A single tyrosine stands out among the leucines, isoleucines and polar side chains of the helical site in question. The target is a YlbF family regulator from Desulfosporosinus, possibly just one domain of it, and the binder is a nanobody.

Target sequence: MTVLTKAKELCEAIVQSDEFQELIKTETILINDIDAQDLIERFNKLQTELENLFRQGKKATAQQFSELRVLEEELNKDLSAGPYFKAQQKFSELLSQMNKMINDTIQLKNNIGTARCTCGKHTL

Starting nanobody: QVQLVETGGGLVQPGGSLRLSCTASGFILFPPKRTWYRQAPGKQRELVAVIRGVLGIRNYTDSVRGRFTISRDNTKNMVYLQMNSLKPEDTAVYYCNVNNGDSWGQGTQVTVSS

A model of the two together, with the target as the first chain:
């Protein structure tokens, strides 16, 4: 009960945080901007293709790297996508800090190896 | 490490419908993005549908827009793909993914033929 009571307080703090409120604000704008959404998917597609090439031991061409850089610049300048990705990164970092605190606490108390967790580090 | 299981595939006739499900287990902090991909024999894996963010912003590849609907249930860590008006070109193994992660399930086969 006490653990779950504190978890409820943590959940309330998360949704009241500046990171969460900015995320919702930017998502509200992005959800109505189809062109910005398409730009995000073009970037993610190309990034995934390049990552797949590297996993296969192949090299991306200079043109492919240049295209990724151009798309990244377009994303950062886009009035809908740019603020969304900044907000998503800050919120993901908040969650990562919370997960690290949990893992460090359990490991310190019990001297047990760290459990791995997935965070939003692959999201752009 | 995330483990992914896709279900709901099968053999259907053109014009038919299927609903795919993806369960995810393991340590998942609120993932900003859930994705369906598909891969036909001899082809590269292609993006089908994305749902992202807290508000559930959806996007689709052009060939499925209007026929497929992505949805999710965050309390069960599940994502779904409702596929309507199926065509032979939709024949593929369908995979789900979390946050462009390196973990993949076995996929679920969808076959659309007469």
């Amino acid at each position: 009960m006490t653990v779950l009571t504190k978890a409820k307080e943590l959940c309330e703090a998360i949704v009241q945080s500046d990171e969460f409120q900015e995320l919702i604000k930017t998502e509200t704008i992005l959800i109505n901007d189809i062109d910005a959404q398409d730009l995000i998917e073009r970037f993610n597609k190309l990034q995934t293709e390049l990552e797949n090439l590297f996993r296969q031991g192949k090299k991306a061409t200079a043109q492919q790297f240049s295209e990724l850089r151009v798309l990244e610049e377009e994303l950062n300048k886009d009035l809908s996508a740019g603020p969304y990705f900044k907000a998503q990164q800050k919120f993901s970092e908040l969650l990562s800090q919370m997960n690290k605190m949990i893992n460090d606490t359990i490991q310190l108390k019990n001297n047990i190896g760290t459990a791995r967790c997935t965070c939003g580090k692959h999201t752009l | 490490q995330v483990q992914l299981v896709e279900t709901g595939g099968g053999l259907v006739q053109p014009g038919g419908s299927l609903r795919l499900s993806c369960t995810a287990s393991g340590f998942i902090l609120f993932p900003p993005k859930r994705t369906w991909y598909r891969q036909a024999p001899g082809k590269q894996r292609e993006l089908v549908a994305v749902i992202r963010g807290v508000l559930g912003i959806r996007n689709y590849t052009d060939s499925v827009r209007g026929r497929f609907t992505i949805s999710r249930d965050n309390t069960k860590n599940m994502v779904y793909l409702q596929m309507n008006s199926l065509k032979p070109e939709d024949t593929a193994v369908y995979y789900c993914n979390v946050n462009n992660g390196d973990s993949w399930g076995q996929g679920t086969q969808v076959t659309v033929s007469s």

Numbering runs sequentially along each chain, with no antibody scheme, which makes that tyrosine Tyr84. All structures and binding changes here are computed, and none has been checked by measurement.

At the start, the binder's CDR2 lies against the target's Phe20, Ile24, Glu27, Leu30, Ile31, Glu41 and Tyr84, among others, while CDR1 reaches the target's Gln88 and Phe91. Each round mutates the best design so far.

Round 1 is F27Y/R52M/N99H, and the predicted verdict on binding is unfavorable. The binder's Arg52 forms a salt bridge with the target's Glu41 and rests against Tyr84, and methionine trades both for contact with Ile40. In the binder, Tyr27 hydrogen-bonds to the target's Asn99, while His99 finds no lasting partner. The lost bridge is a plausible cost, but the mutations cannot be separated.

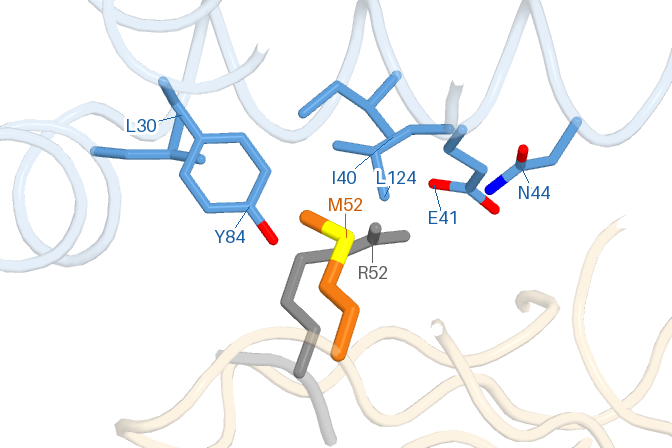
R52M near the target's Ile40, Glu41 and Tyr84, with the old side chain gray, the new one orange and target residues blue. Each close-up shows one of several predicted models, with close polar atoms joined by dashes; the text follows the consensus of the predictions, so the two can differ.

In round 2, modelled binding after F27R is far worse than that of the starting design, and the nanobody has no reliable placement. Phe27 of CDR1 only grazes the target's Thr118, so its contacts do not explain this. The ring may help support its own loop.

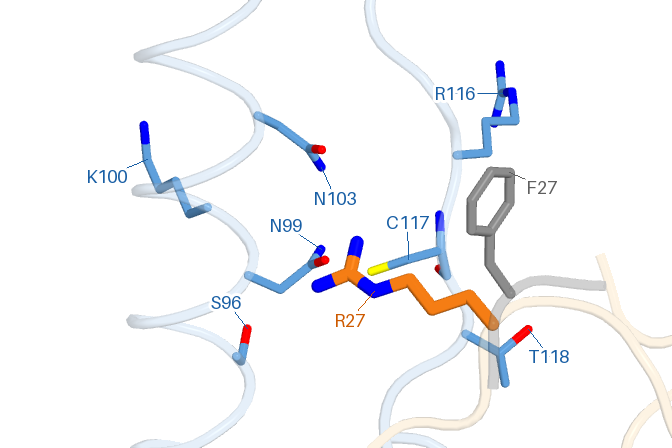
F27R laid onto the earlier pose, near the target's Asn99, Lys100, Arg116 and Thr118.

Carrying L55D, the round 3 variant is predicted to be a much weaker binder, with no dependable fit. Leu55 lies against the target's Glu27 and Thr28, and its backbone hydrogen-bonds to Glu27. Aspartate removes hydrophobic surface and puts a negative charge beside that glutamate, which probably repels it.

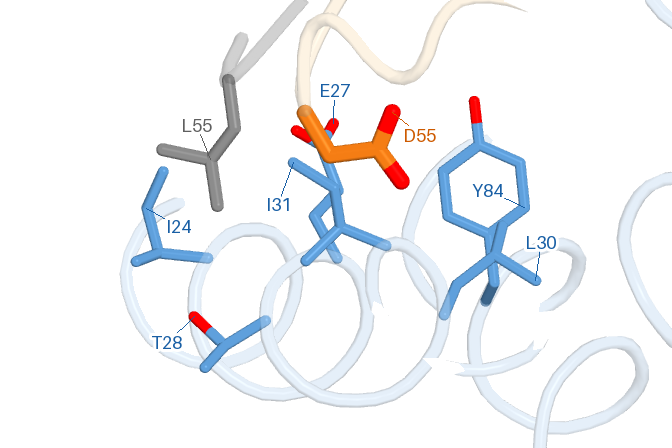
L55D laid onto the earlier pose, near the target's Ile24, Glu27 and Thr28.

Versus the best design so far, R52K in round 4 is expected to bind far worse, and no clear complex emerges. Positive charge alone is evidently insufficient. Lysine lacks arginine's flat guanidinium group, which may be what lets one side chain serve both the target's Glu41 and its Tyr84.

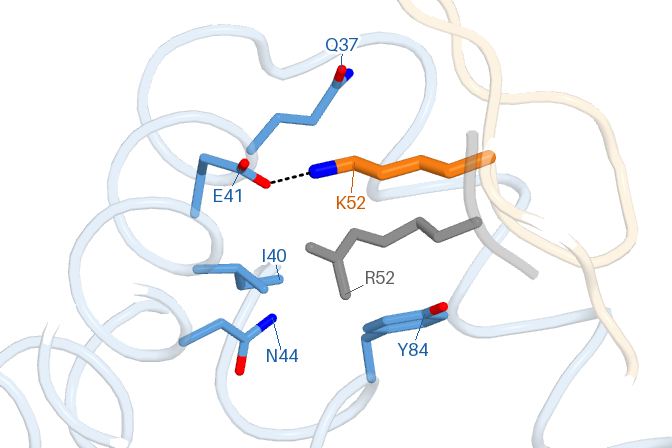
R52K with the target's Ile40, Glu41 and Tyr84.

Round 5 tries R52W/N59Y/N100Y, and computed affinity drops sharply, leaving the binding mode uncertain. The mutations remove Arg52's salt bridge and the side chain of Asn59, which hydrogen-bonds to the target's Asp38. The binder's Asn100 only skims the target's Thr48. The added rings could crowd the interface, though none can be blamed individually.

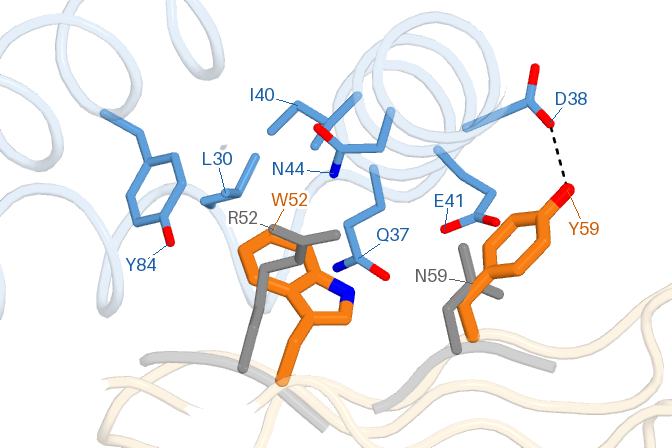
R52W and N59Y near the target's Asp38, Glu41 and Tyr84.

Looking at N99D in round 6, the predicted verdict is neutral, and the starting design stays. This CDR3 asparagine hardly reaches the target's Thr123, and aspartate makes no persistent contact. A similarly sized replacement seems to matter little at this edge.

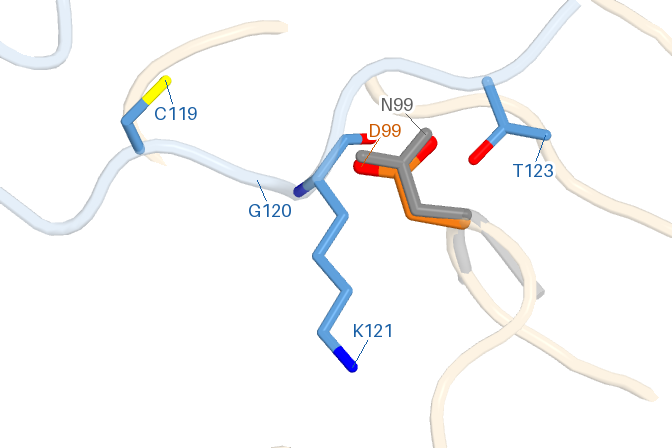
N99D near the target's Lys121 and Thr123.

Predicted binding after L29Y/R58Y/N99L, round 7, is far worse, with no trustworthy arrangement of the chains. All three original residues make only glancing contact: Leu29 with the target's Leu95 and Asn99, Arg58 with its Gln37, and the binder's Asn99 with its Thr123. Such light contacts do not account for the loss.

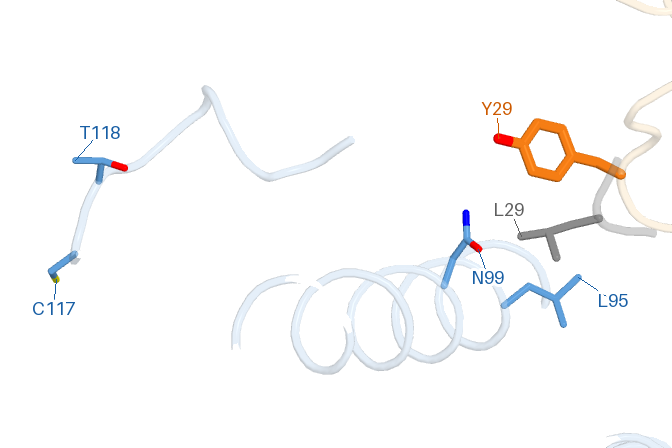
L29Y near the target's Leu95, Asn99 and Thr118.

With V54G in round 8, the nanobody is expected to be a much weaker binder and cannot be placed with confidence. Val54 nestles against the target's Phe20 and Ile24, with a backbone hydrogen bond to Glu27. Glycine likely leaves that hydrophobic patch uncovered and loosens the loop.

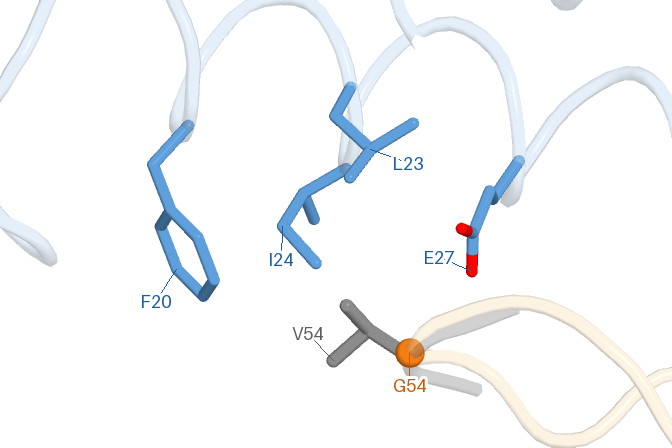
V54G laid onto the earlier pose, near the target's Phe20, Ile24 and Glu27.

In round 9, P32Y/R52F/D102I is predicted to bind better than the starting design, and all three mutations are carried forward. Phe52 gives up the salt bridge but sits against the target's Leu30, Ile40 and Tyr84, a hydrophobic cluster that should suit an aromatic ring. Tyr32 loses proline's contact with the target's Gln88, and Ile102 has no steady partner.

The nanobody also shifts. Its Phe30 picks up the target's Leu23, Gln88 and Ser92, while Val50 leaves the target's Glu41 and Asn59 loses its bond to Asp38. Phe52 is a tempting explanation, but the gain belongs to the set.

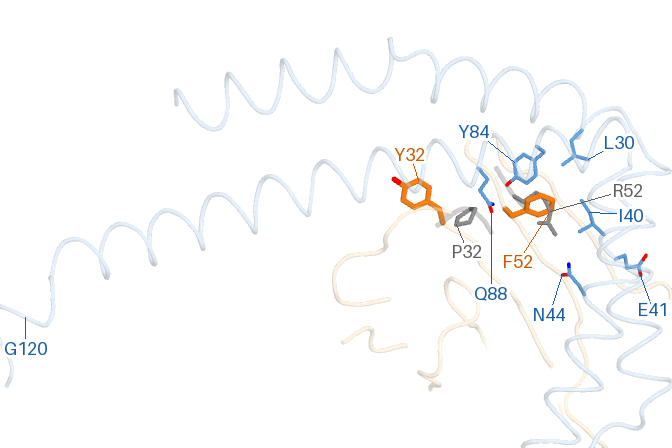
R52F and P32Y with the target's Leu30, Ile40, Tyr84 and Gln88.

Round 10 puts F52I on this new best design, and modelled affinity falls steeply, with no convincing docked structure. Isoleucine is hydrophobic too, but shorter and branched near the backbone. It probably cannot span the target's Leu30, Ile40 and Tyr84 as the flat ring does.

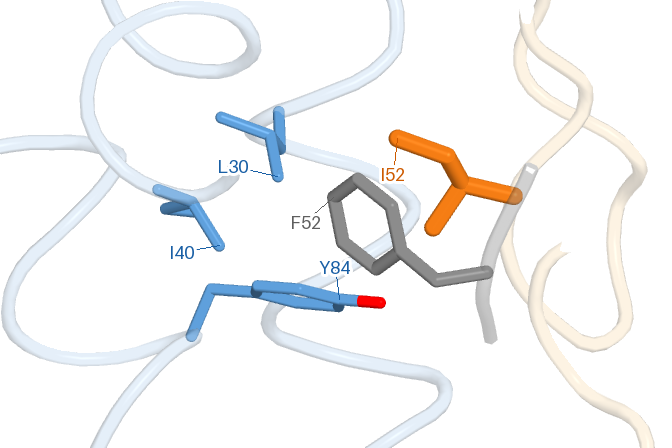
F52I with the target's Leu30, Ile40 and Tyr84.

For V54F/I57L/N59R in round 11, the computed verdict is strongly unfavorable, and the binding mode is unresolved. Val54 covers the target's Phe20 and Ile24, Ile57 meets its Glu27, Leu30, Ile31 and Gln37, and Asn59 now hydrogen-bonds to the Gln37 backbone. Enlarging or reshaping all three may spoil a close fit.

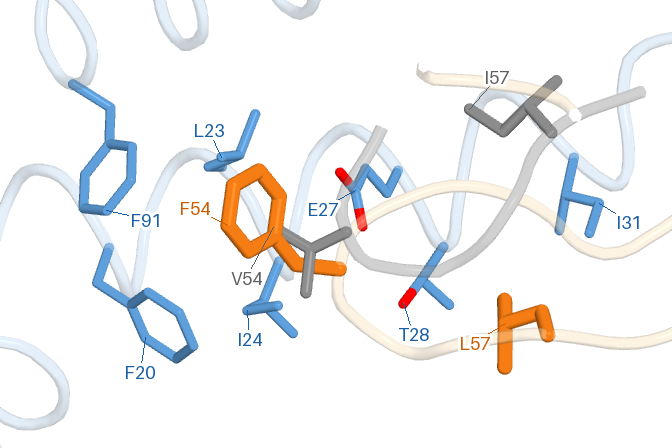
V54F and I57L near the target's Phe20, Ile24, Glu27 and Ile31.

Binding after F30S/P31G/F52W, round 12, is predicted to be far worse, again without a reliable placement. Serine removes a ring that touches the target's Leu23, Gln88, Phe91, Ser92 and Leu95. Glycine replaces a rigid proline beside the target's Gln88, and tryptophan may be too large for Phe52's niche. Any of these could contribute.

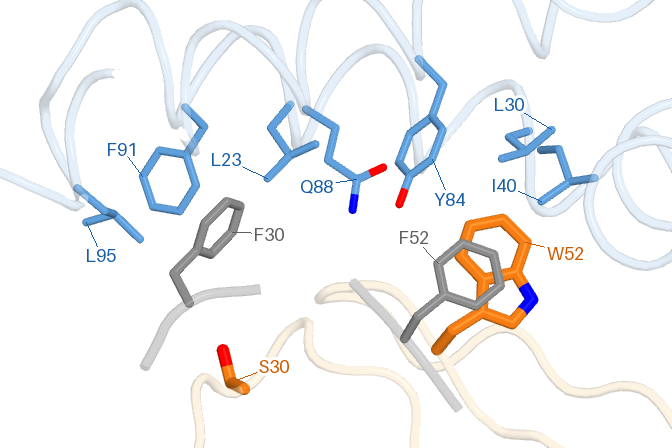
F52W and F30S near the target's Leu30, Tyr84, Phe91 and Leu95.

Carrying I57Y, the round 13 design is expected to bind much more weakly, and no settled complex appears. Ile57 fits among the target's Glu27, Leu30, Ile31 and Gln37, where a long, rigid phenol probably lacks room.

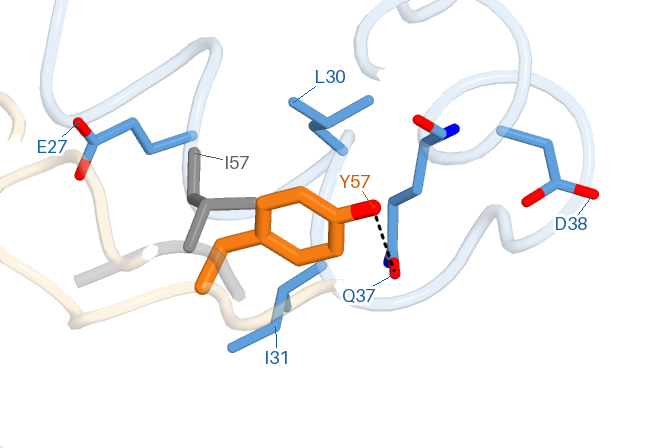
I57Y with the target's Glu27, Leu30, Ile31 and Gln37.

Versus the best design so far, R58Y in round 14 binds better in the prediction and is kept. Like arginine, tyrosine only brushes the target's Gln37, so direct contact does not explain the gain. Elsewhere, the binder's Leu29 settles onto the target's Leu95 and Asn99, and Tyr32 meets its Gln88. Meanwhile Phe30 loses the target's Gln88 and Ser92, and Asn59 loses its bond to the Gln37 backbone.

The effect may be an indirect reseating of the loops. The same mutation was part of round 7, with different companions and on a different background, which shows how little a combination says about each member.

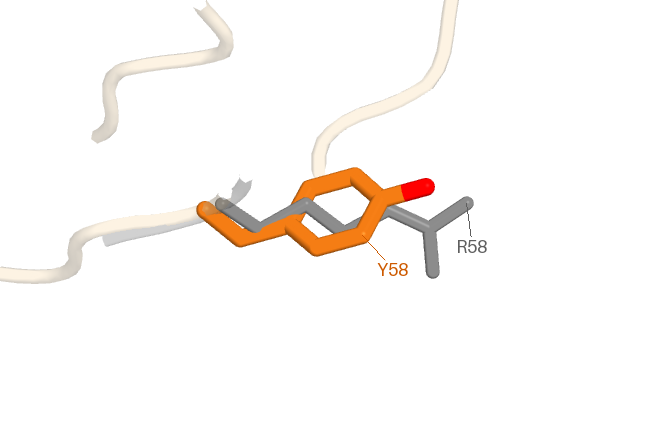
R58Y, with no target residue close enough to be drawn.

Round 15 makes L29N on the updated design, and predicted affinity decreases greatly, with no dependable fit. Leu29 now rests on the target's Leu95 and Asn99, and a polar amide is probably a poor substitute against that leucine.

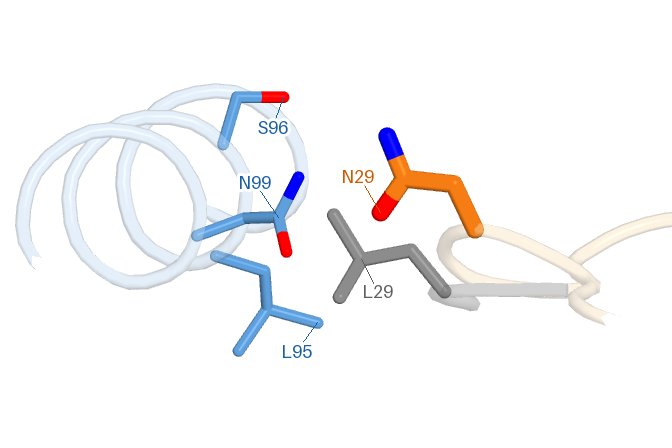
L29N laid onto the earlier pose, near the target's Leu95, Ser96 and Asn99.

Looking at V50L in round 16, the modelled verdict is unfavorable. Valine scarcely reaches the target's Asn44, whereas leucine presses against it. More contact need not help, perhaps because it puts hydrocarbon against a polar amide.

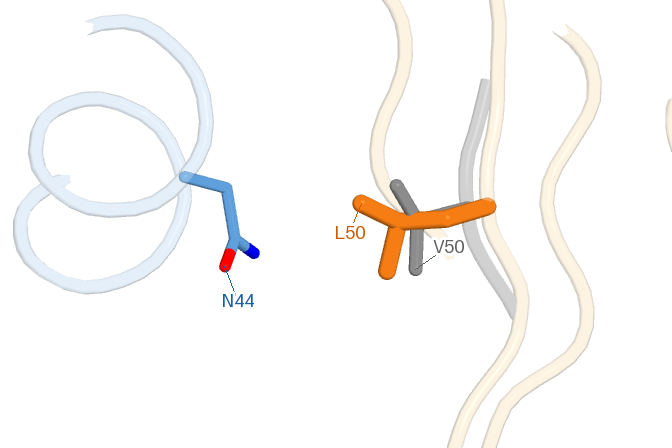
V50L with the target's Asn44.

In round 17, computed binding after F30S/F52P/I57T is far worse, and the nanobody finds no clear position. Phe30 covers the target's Phe91 and Leu95, Phe52 its Leu30, Ile40 and Tyr84, and Ile57 its Leu30, Ile31 and Gln37. Shrinking all three presumably strips out much of the hydrophobic interface.

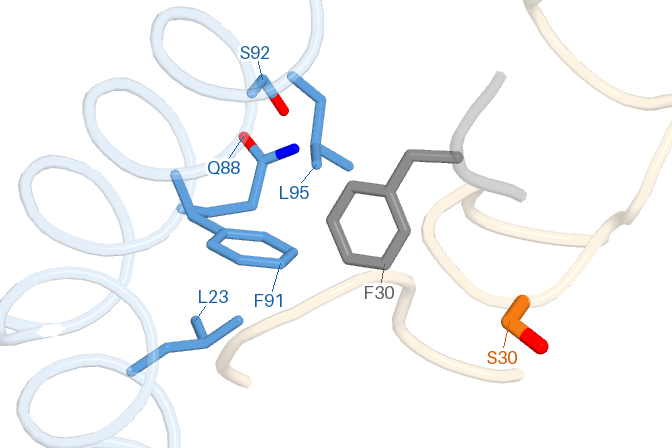
F30S laid onto the earlier pose, near the target's Leu23, Phe91 and Leu95.

The overall best is the round 14 design, carrying P32Y/R52F/R58Y/D102I. It is predicted to bind far better than the start, though its modelled interface is only moderately certain.

Final nanobody: QVQLVETGGGLVQPGGSLRLSCTASGFILFPYKRTWYRQAPGKQRELVAVIFGVLGIYNYTDSVRGRFTISRDNTKNMVYLQMNSLKPEDTAVYYCNVNNGISWGQGTQVTVSS

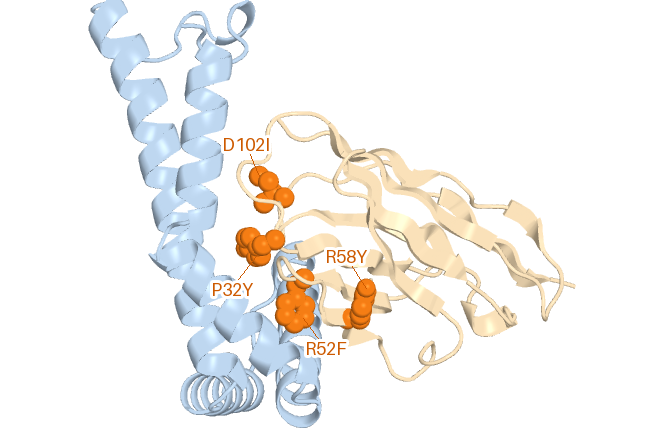
The final complex, with the target pale blue, the binder pale orange and side chains that differ from the start as orange spheres.

So what does this target want? The predictions favor a closely fitted, hydrophobic CDR2. That means phenylalanine at binder position 52 against the target's Leu30, Ile40 and Tyr84, valine at 54 against Phe20 and Ile24, leucine at 55 against Ile24, Glu27 and Thr28, and isoleucine at 57 against Leu30, Ile31 and Gln37. The backbone at 54 and 55 hydrogen-bonds to the target's Glu27. Tyrosine is favored at 58, for reasons that remain unclear.

In CDR1, the predictions favor keeping Leu29 and Phe30 over the target's Leu95 and Phe91, although Phe30 was never changed alone. Polar contacts, not tested by mutation, complete the model: the binder's Lys33, Gln44 and Arg65 pair with the target's Asn44, Gln56 and Glu41, respectively.

On the binder, the predictions argue against arginine at 27, asparagine at 29, leucine at 50, lysine or isoleucine at 52, glycine at 54, an acid at 55 and tyrosine at 57. Throughout, they favor matching the shape of the target's hydrophobic patches over simply adding bulk or preserving charge.